Shaping a nanobody to a phage protein

The site on this phage protein poses a mixed chemical problem. Oily aromatic rings lie close to charged side chains, so a binder has to cover the rings without stranding the charges away from water or a partner.

Target sequence: MQVIKIEYEVTDHKLGGNYHFTEIAANVDAAVAYLEKNFTGLVDVTTDTVDYSDNPPVRVYHHTKERVDEDGDWDYPRETKIELYFEEVIE

Starting nanobody (VHH) sequence: QVQLAESGGGLVQPGGSLRLSCSASGGDTNFNTMGWYRQAPGKQRELVASIFIFGRDITNYADSVKGRFTISRDNVEKRVYLEMNNLKPEDTAVYYCNAEDFVDDYWGQGTQVTVSS

In silico complex, binder last:
Amino acid sequence: MQVIKIEYEVTDHKLGGNYHFTEIAANVDAAVAYLEKNFTGLVDVTTDTVDYSDNPPVRVYHHTKERVDEDGDWDYPRETKIELYFEEVIE
Amino acid sequence: QVQLAESGGGLVQPGGSLRLSCSASGGDTNFNTMGWYRQAPGKQRELVASIFIFGRDITNYADSVKGRFTISRDNVEKRVYLEMNNLKPEDTAVYYCNAEDFVDDYWGQGTQVTVSS
Repeated sequence: MQVIKIEYEVTDHKLGGNYHFTEIAANVDAAVAYLEKNFTGLVDVTTDTVDYSDNPPVRVYHHTKERVDEDGDWDYPRETKIELYFEEVIE
Repeated sequence: QVQLAESGGGLVQPGGSLRLSCSASGGDTNFNTMGWYRQAPGKQRELVASIFIFGRDITNYADSVKGRFTISRDNVEKRVYLEMNNLKPEDTAVYYCNAEDFVDDYWGQGTQVTVSS
């Protein structure tokens, strides 16, 4: 059975840290609908990504959450890289 | 409209403990980050602890509070907690609840924590 593995890399320049985690979706359409619900302003960079591996990502997205501080001045953003992969489920 | 409300602040002796609570009400928001900041007089507001809420909880702490403070949440009631142990005079500040979604940041009004003999 084929599913979609959603891989996240979050770099939060305000809260600190670089975080990796995954989620599973039934198919590409379900993964995209889920991401669009949880992120506004996703940038599809799939065509800008070159991957020669045996299992390249089906989709690659970037997201930047811009922030302002309590005075309305620029504050450190959060950046998220999201990759969708086909994944086989072992029966 | 999202509203955040803090409670649990107060006056405590050094070495004591407090538990702060923050509740979110109003709006239909999918927060992806919740946390606590603090601001002492004459200082900038600083991060104390945060929870990244995306699939699973990932916690982060300021170095000055690691091992003494614990952040946790209750997803059903949309609450976040800060359990503060072994409090020190330098922990004296107004503590603010913060929540974030993809569009906005939300802040509570703050609750005073005073650590003094």

Residues are numbered sequentially along each chain, not by an antibody scheme, and every substitution is in the nanobody. All structures, and all verdicts on binding, come from computation rather than experiment. Each mutant is built on the best design so far and compared with it.

1. Problem: What happens when S50R and R56Y bring new side chains into CDR2? Solution: Computed binding goes down. Neither original residue holds a steady contact with the target, and the mutant cannot be placed reliably, so the contacts offer no explanation. Both substitutions are dropped.

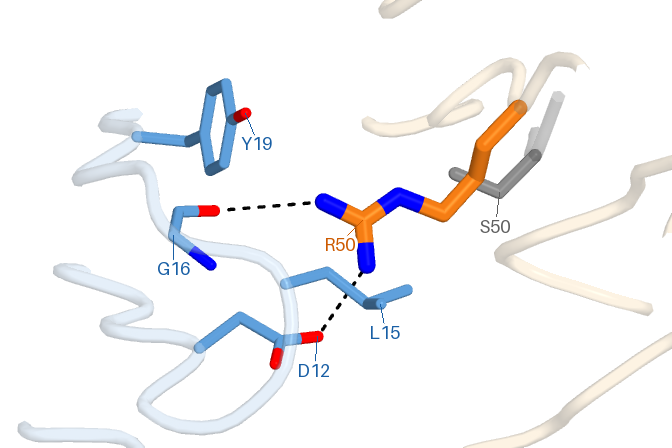
S50R near target D12, L15 and Y19, with the old side chain gray, the new one orange and target residues blue. Each close-up shows one of several predicted models, with close polar atoms joined by dashes; the text follows the consensus of the predictions, so the two can differ.

2. Problem: How does E100W, an aromatic ring in place of a CDR3 acid, fare? Solution: It is predicted to weaken binding. E100 forms salt bridges with target K65 and R67, which an uncharged tryptophan cannot do. That loss is a likely cause, though the mutant's pose is uncertain. E100 stays.

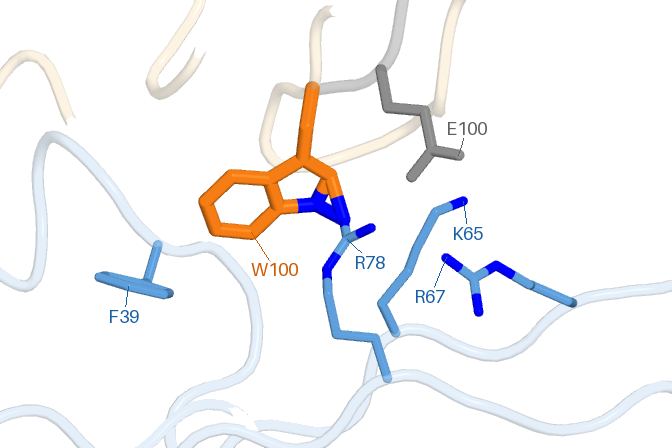
E100W with target K65, R67 and R78.

3. Problem: What does F102I do in CDR3? Solution: The predicted effect is negative. F102 rests against target F39, and with isoleucine no dependable complex emerges. A smaller, branched side chain may cover the target's ring less well, and F102 is retained.

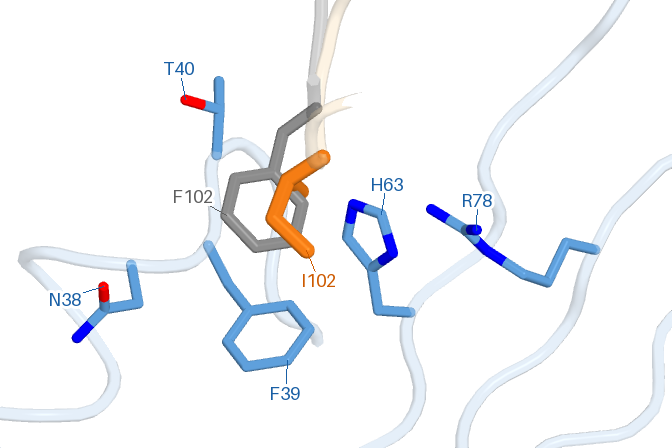
F102I with target N38, F39 and H63.

4. Problem: E100D keeps the charge but shortens the side chain, so what follows? Solution: This is predicted to impair binding. The modelled pose is unreliable, but aspartate plausibly falls short of target K65 and R67. Taken with E100W, this suggests that both charge and reach matter, and glutamate remains.

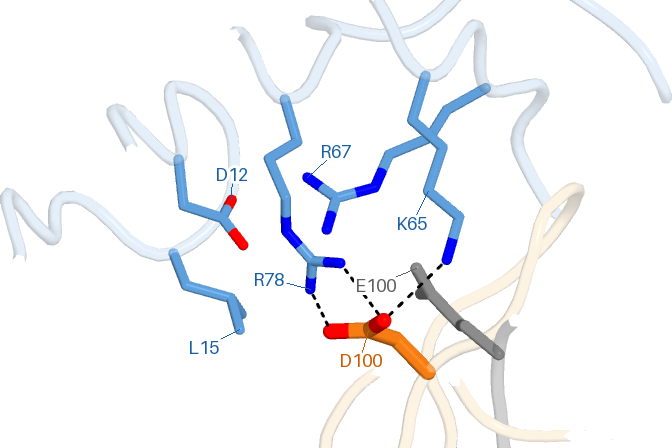
E100D with target K65, R67 and R78.

5. Problem: What comes of pairing N30S in CDR1 with F102V? Solution: The pair is predicted to be deleterious and is discarded. N30 only grazes target N38, while F102 lies against target F39. Losing the ring would echo F102I, but with paired changes and no trustworthy pose, the blame cannot be assigned.

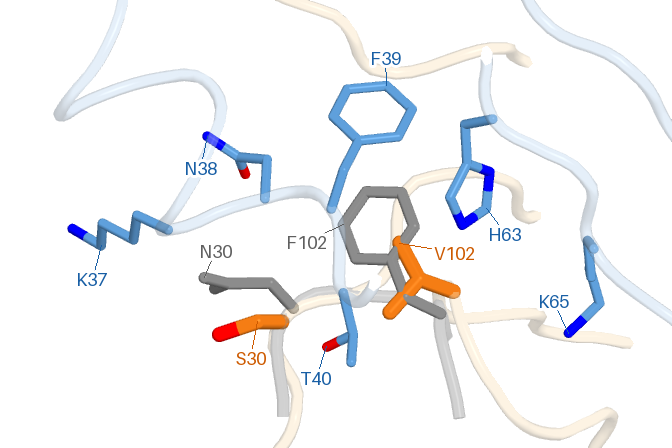
F102V and N30S with target N38, F39 and T40.

6. Problem: How do I58V in CDR2 and V103N in CDR3 affect the complex? Solution: Computed binding goes up sharply. V58 sits against target Y19, as isoleucine did. V103 hardly reached target T40, whereas N103 hydrogen-bonds to the backbone of target N38 and T40, bonds to the T40 side chain, and nestles against F39 and T40. An amide can both donate and accept hydrogen bonds, which suits exposed backbone. N103 looks the likelier contributor, but neither substitution is tested alone. Both enter the best design so far.

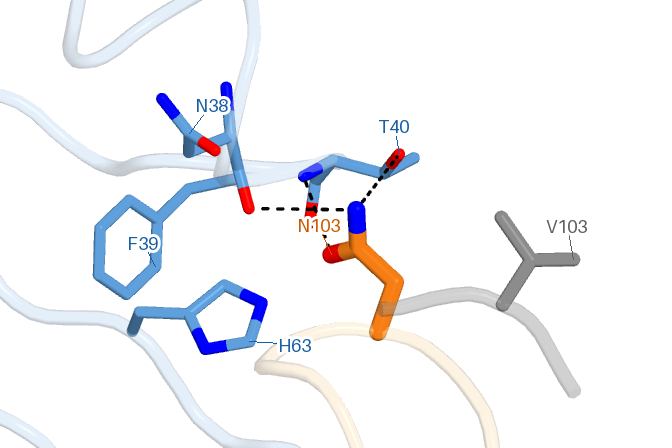
V103N with target N38, F39 and T40.

7. Problem: What is the effect of N103W together with D105Q in CDR3? Solution: They are predicted to weaken binding greatly. Tryptophan cannot reproduce the amide's hydrogen bonds to target N38 and T40, and glutamine lacks the charge with which D105 pairs with target K65. Either loss could matter, and the mutant has no convincing pose to tell them apart. Neither change is kept.

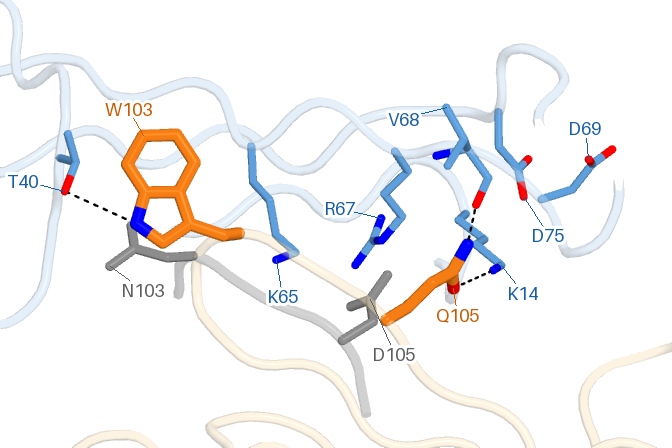
N103W and D105Q with target T40, K65 and R67.

8. Problem: And if F102I is combined with D105W? Solution: The predicted effect is strongly negative, so both are set aside. The mutant lacks the ring that meets target F39 and the acid that meets target K65, and its placement is doubtful. F102I was already unfavorable alone in an earlier design, leaving the share due to D105W unknown.

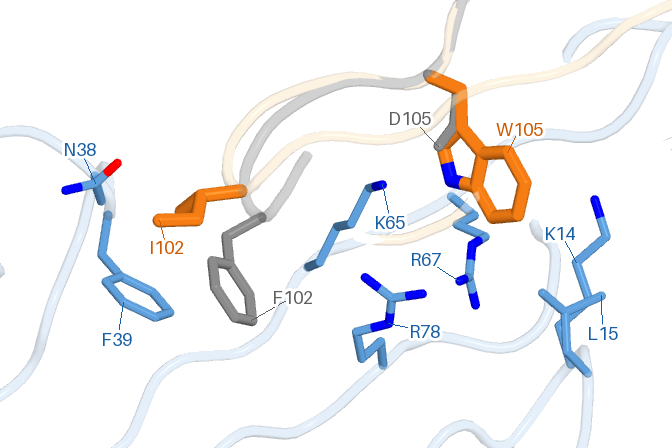
F102I and D105W, laid onto the earlier design's pose, with target F39, K65 and R67.

9. Problem: What does a ring at CDR2 position 58, through V58F, do? Solution: It is predicted to improve binding. The partner is still target Y19, but phenylalanine probably offers that tyrosine a broader, flatter surface than valine does. F58 is carried forward.

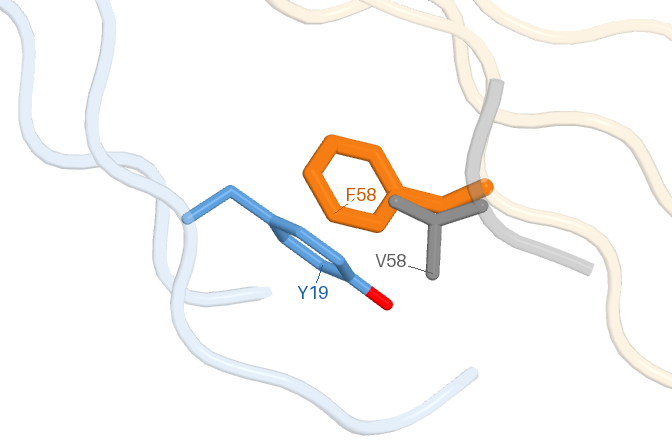
V58F with target Y19.

10. Problem: How does a mutant with N32W in CDR1 and N103T behave? Solution: Computed binding goes down steeply. W32 trades a hydrogen bond to target R78 for packing against target V10, F21, F39 and R78. T103 makes a backbone hydrogen bond to target K65 but gives up the network around target N38 and T40. Among other shifts, nanobody T33 loses its bond to target R78 and nanobody F52 leaves target L15. The added packing apparently cannot repay these losses, though the substitutions cannot be judged separately. Both are dropped.

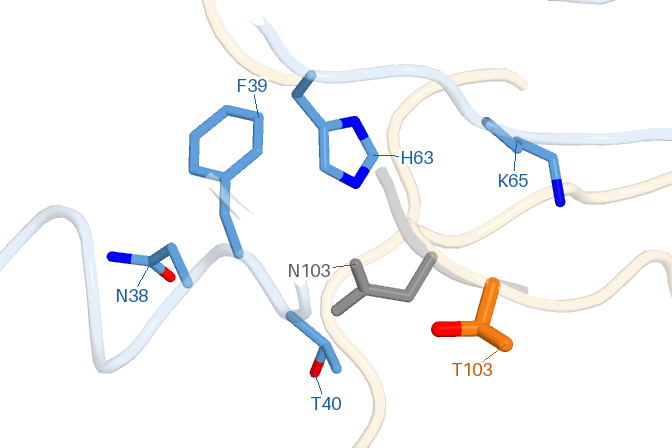
N103T with target N38, T40 and K65.

11. Problem: What does the added hydroxyl of F54Y do in CDR2? Solution: It is predicted to be neutral. Y54 keeps the packing against target V10, Y19 and F21 and adds a hydrogen bond to target R78, which nanobody D101 and F102 now also contact. The new bond may only offset the cost of taking these polar groups out of water. F54 stays.

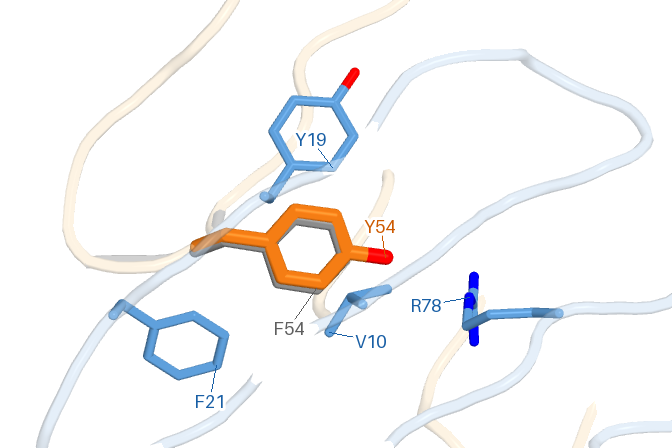
F54Y with target V10, Y19, F21 and R78.

12. Problem: What happens when F52A trims a CDR2 ring to a methyl group? Solution: The change is predicted to be highly deleterious. F52 lies against target L15 and Y19, while alanine only brushes Y19. New backbone hydrogen bonds, from nanobody R45 to target E70 and nanobody D101 to target R78, seem unable to replace that nonpolar cover. F52 is retained.

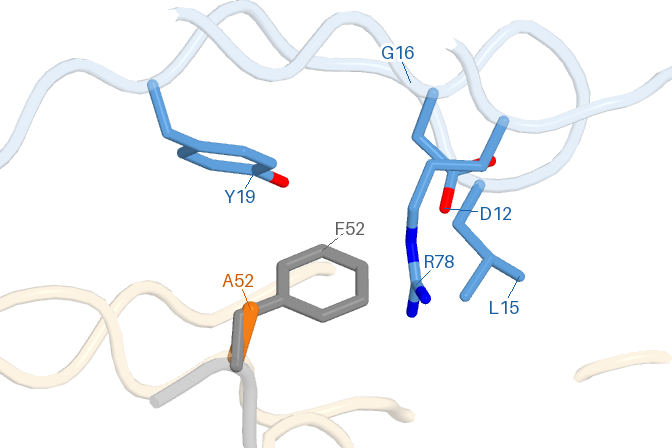
F52A with target D12, L15 and Y19.

13. Problem: How does leucine compare with phenylalanine in F54L? Solution: It is predicted to impair binding severely. Of target V10, Y19 and F21, leucine holds only F21. Nanobody F52 moves from target L15 to V10 and F21, and nanobody N103 loses a hydrogen bond to target T40. Since tyrosine is tolerated, position 54 appears to need a ring to span this patch, and F54 remains.

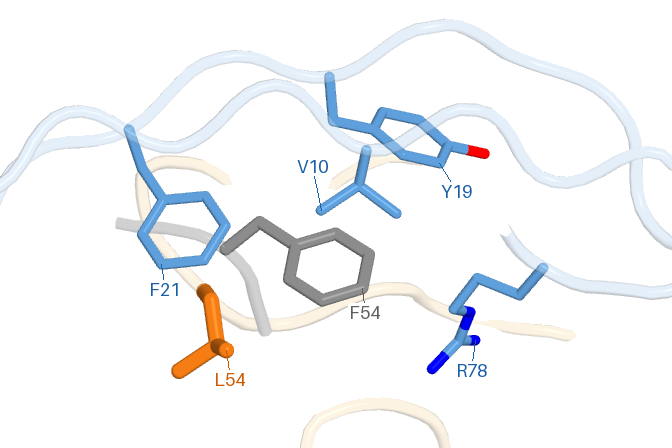
F54L with target V10, Y19 and F21.

14. Problem: What does the larger ring system of F102W do? Solution: The predicted effect is positive. Where phenylalanine meets just target F39, tryptophan also reaches target Y8, V10 and F21, and nanobody F52 gains a contact with target D12. The indole seems to bridge the loop carrying F39 and the nearby nonpolar strand residues. This mutant becomes the best design so far.

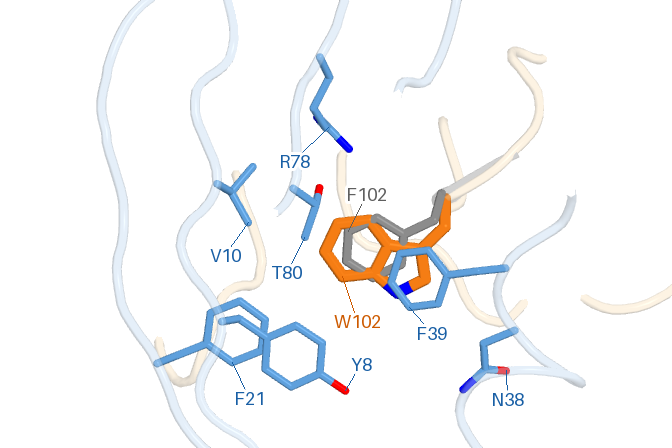
F102W with target Y8, V10, F21 and F39.

15. Problem: How does a flexible side chain fare there, in W102M? Solution: Computed binding falls a long way. Methionine keeps target F39 but lets go of Y8, V10 and F21, and nanobody R45 stops packing against target E70. As isoleucine also hinted, being hydrophobic is probably not enough without a broad ring. W102 stays.

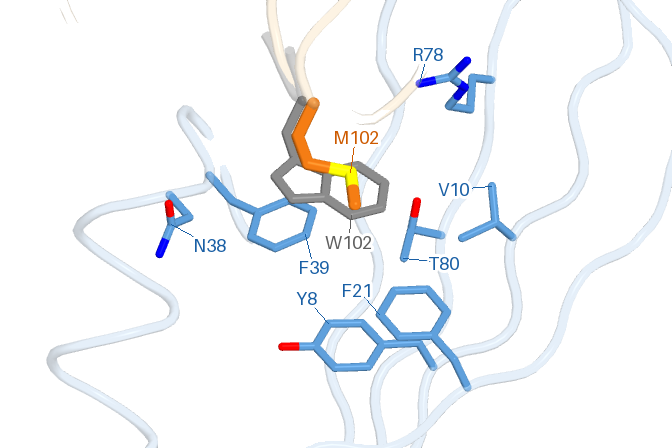
W102M with target Y8, V10, F21 and F39.

16. Problem: What changes with F58Y? Solution: Computed binding holds about level. Either ring lies against target Y19, and the hydroxyl finds no new partner, suggesting that the ring does the work. F58 is kept.

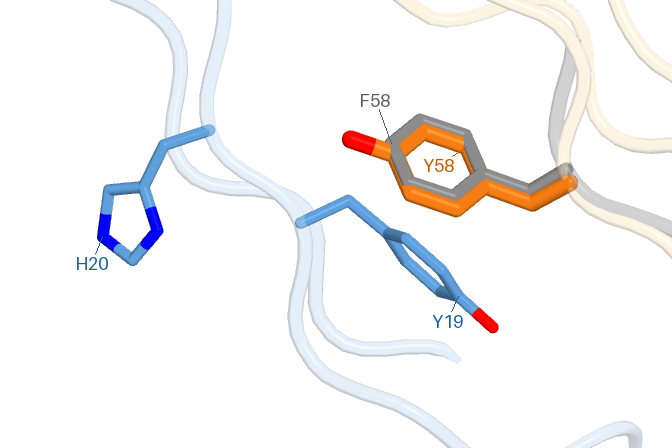
F58Y with target Y19 and H20.

17. Problem: What follows from lengthening a CDR3 acid with D101E? Solution: It is predicted to weaken binding. Both residues make the same backbone hydrogen bond to target K65, though nanobody F52 loses touch with target D12. The contacts do not clearly account for the result. D101 stays.

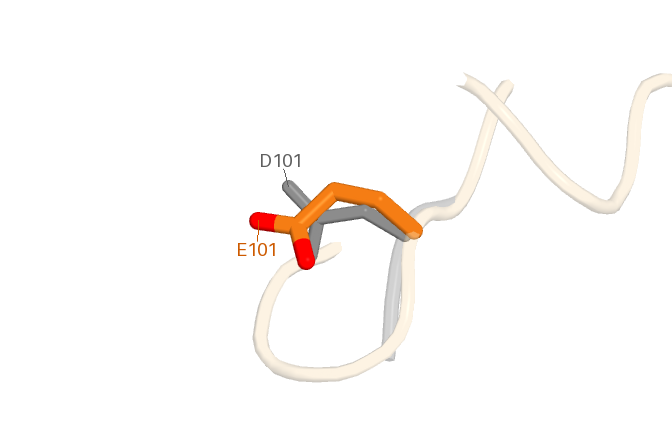
Close-up of D101E, with no target residue near enough to be drawn.

18. Problem: What do N32L and W102V do together? Solution: Their predicted effect is strongly negative, and neither is adopted. L32 rests against target R78 but lacks the amide that hydrogen-bonded to it. V102 touches target F39 and H63 and abandons Y8, V10 and F21. Nanobody F52 shifts from target D12 and L15 to V10 and F21, and nanobody N30 gains a bond to target N38. Losing the indole fits the W102M result, but N32L may also contribute.

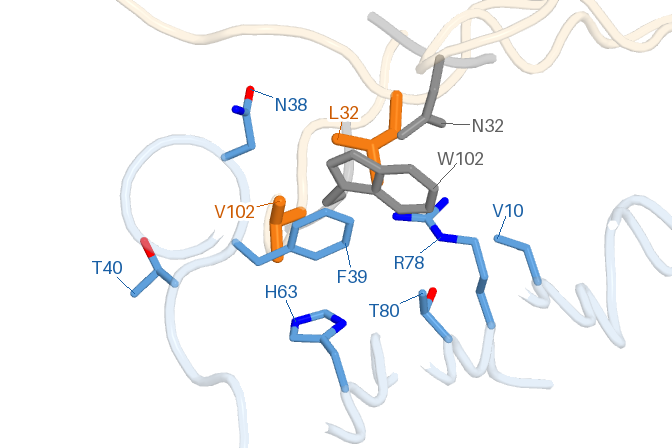
W102V and N32L with target V10, F39, H63 and R78.

The best design overall is mutant 14, which differs from the start by I58F, F102W and V103N. It is predicted to bind far better than the starting nanobody, and its interface is modelled with confidence.

Final sequence: QVQLAESGGGLVQPGGSLRLSCSASGGDTNFNTMGWYRQAPGKQRELVASIFIFGRDFTNYADSVKGRFTISRDNVEKRVYLEMNNLKPEDTAVYYCNAEDWNDDYWGQGTQVTVSS

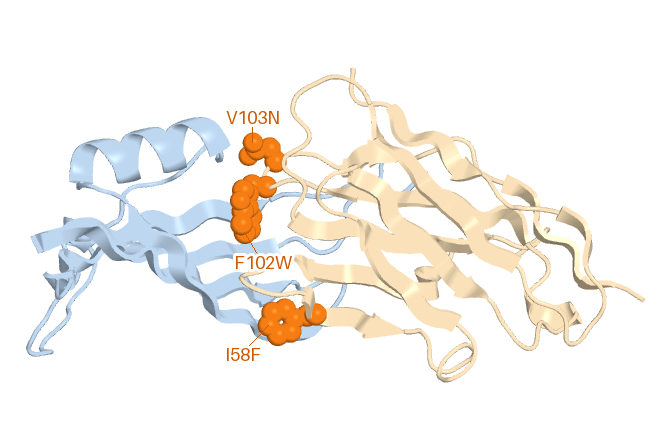
The whole final complex, with the target pale blue, the nanobody pale orange and side chains that differ from the start as orange spheres.

So what does this target want? The predictions favor aromatic cover for its nonpolar surface: nanobody F52 on target L15 and Y19, phenylalanine or tyrosine at 54 across target V10, Y19 and F21, either ring at 58 on target Y19, and tryptophan at 102 over target Y8, V10, F21 and F39.

Around those rings, they favor well-matched polar groups. Nanobody E100 pairs with target K65, R67 and R78, and nanobody D105 with target K65, which the backbone at nanobody D101 and D104 also binds. Nanobody N103 hydrogen-bonds to target N38 and T40, and nanobody N32 and T33 to target R78. The evidence for 32, 103 and 105 comes only from paired substitutions, and T33 and D104 are never varied. The same goes for framework residues R45 and L47, which meet target E70 and L15.

The predictions argue against aliphatic side chains in place of the rings, against removing the charge at 100, and against changing the length of the acid at 100 or 101. An extra hydroxyl at 54 or 58 brings no computed gain.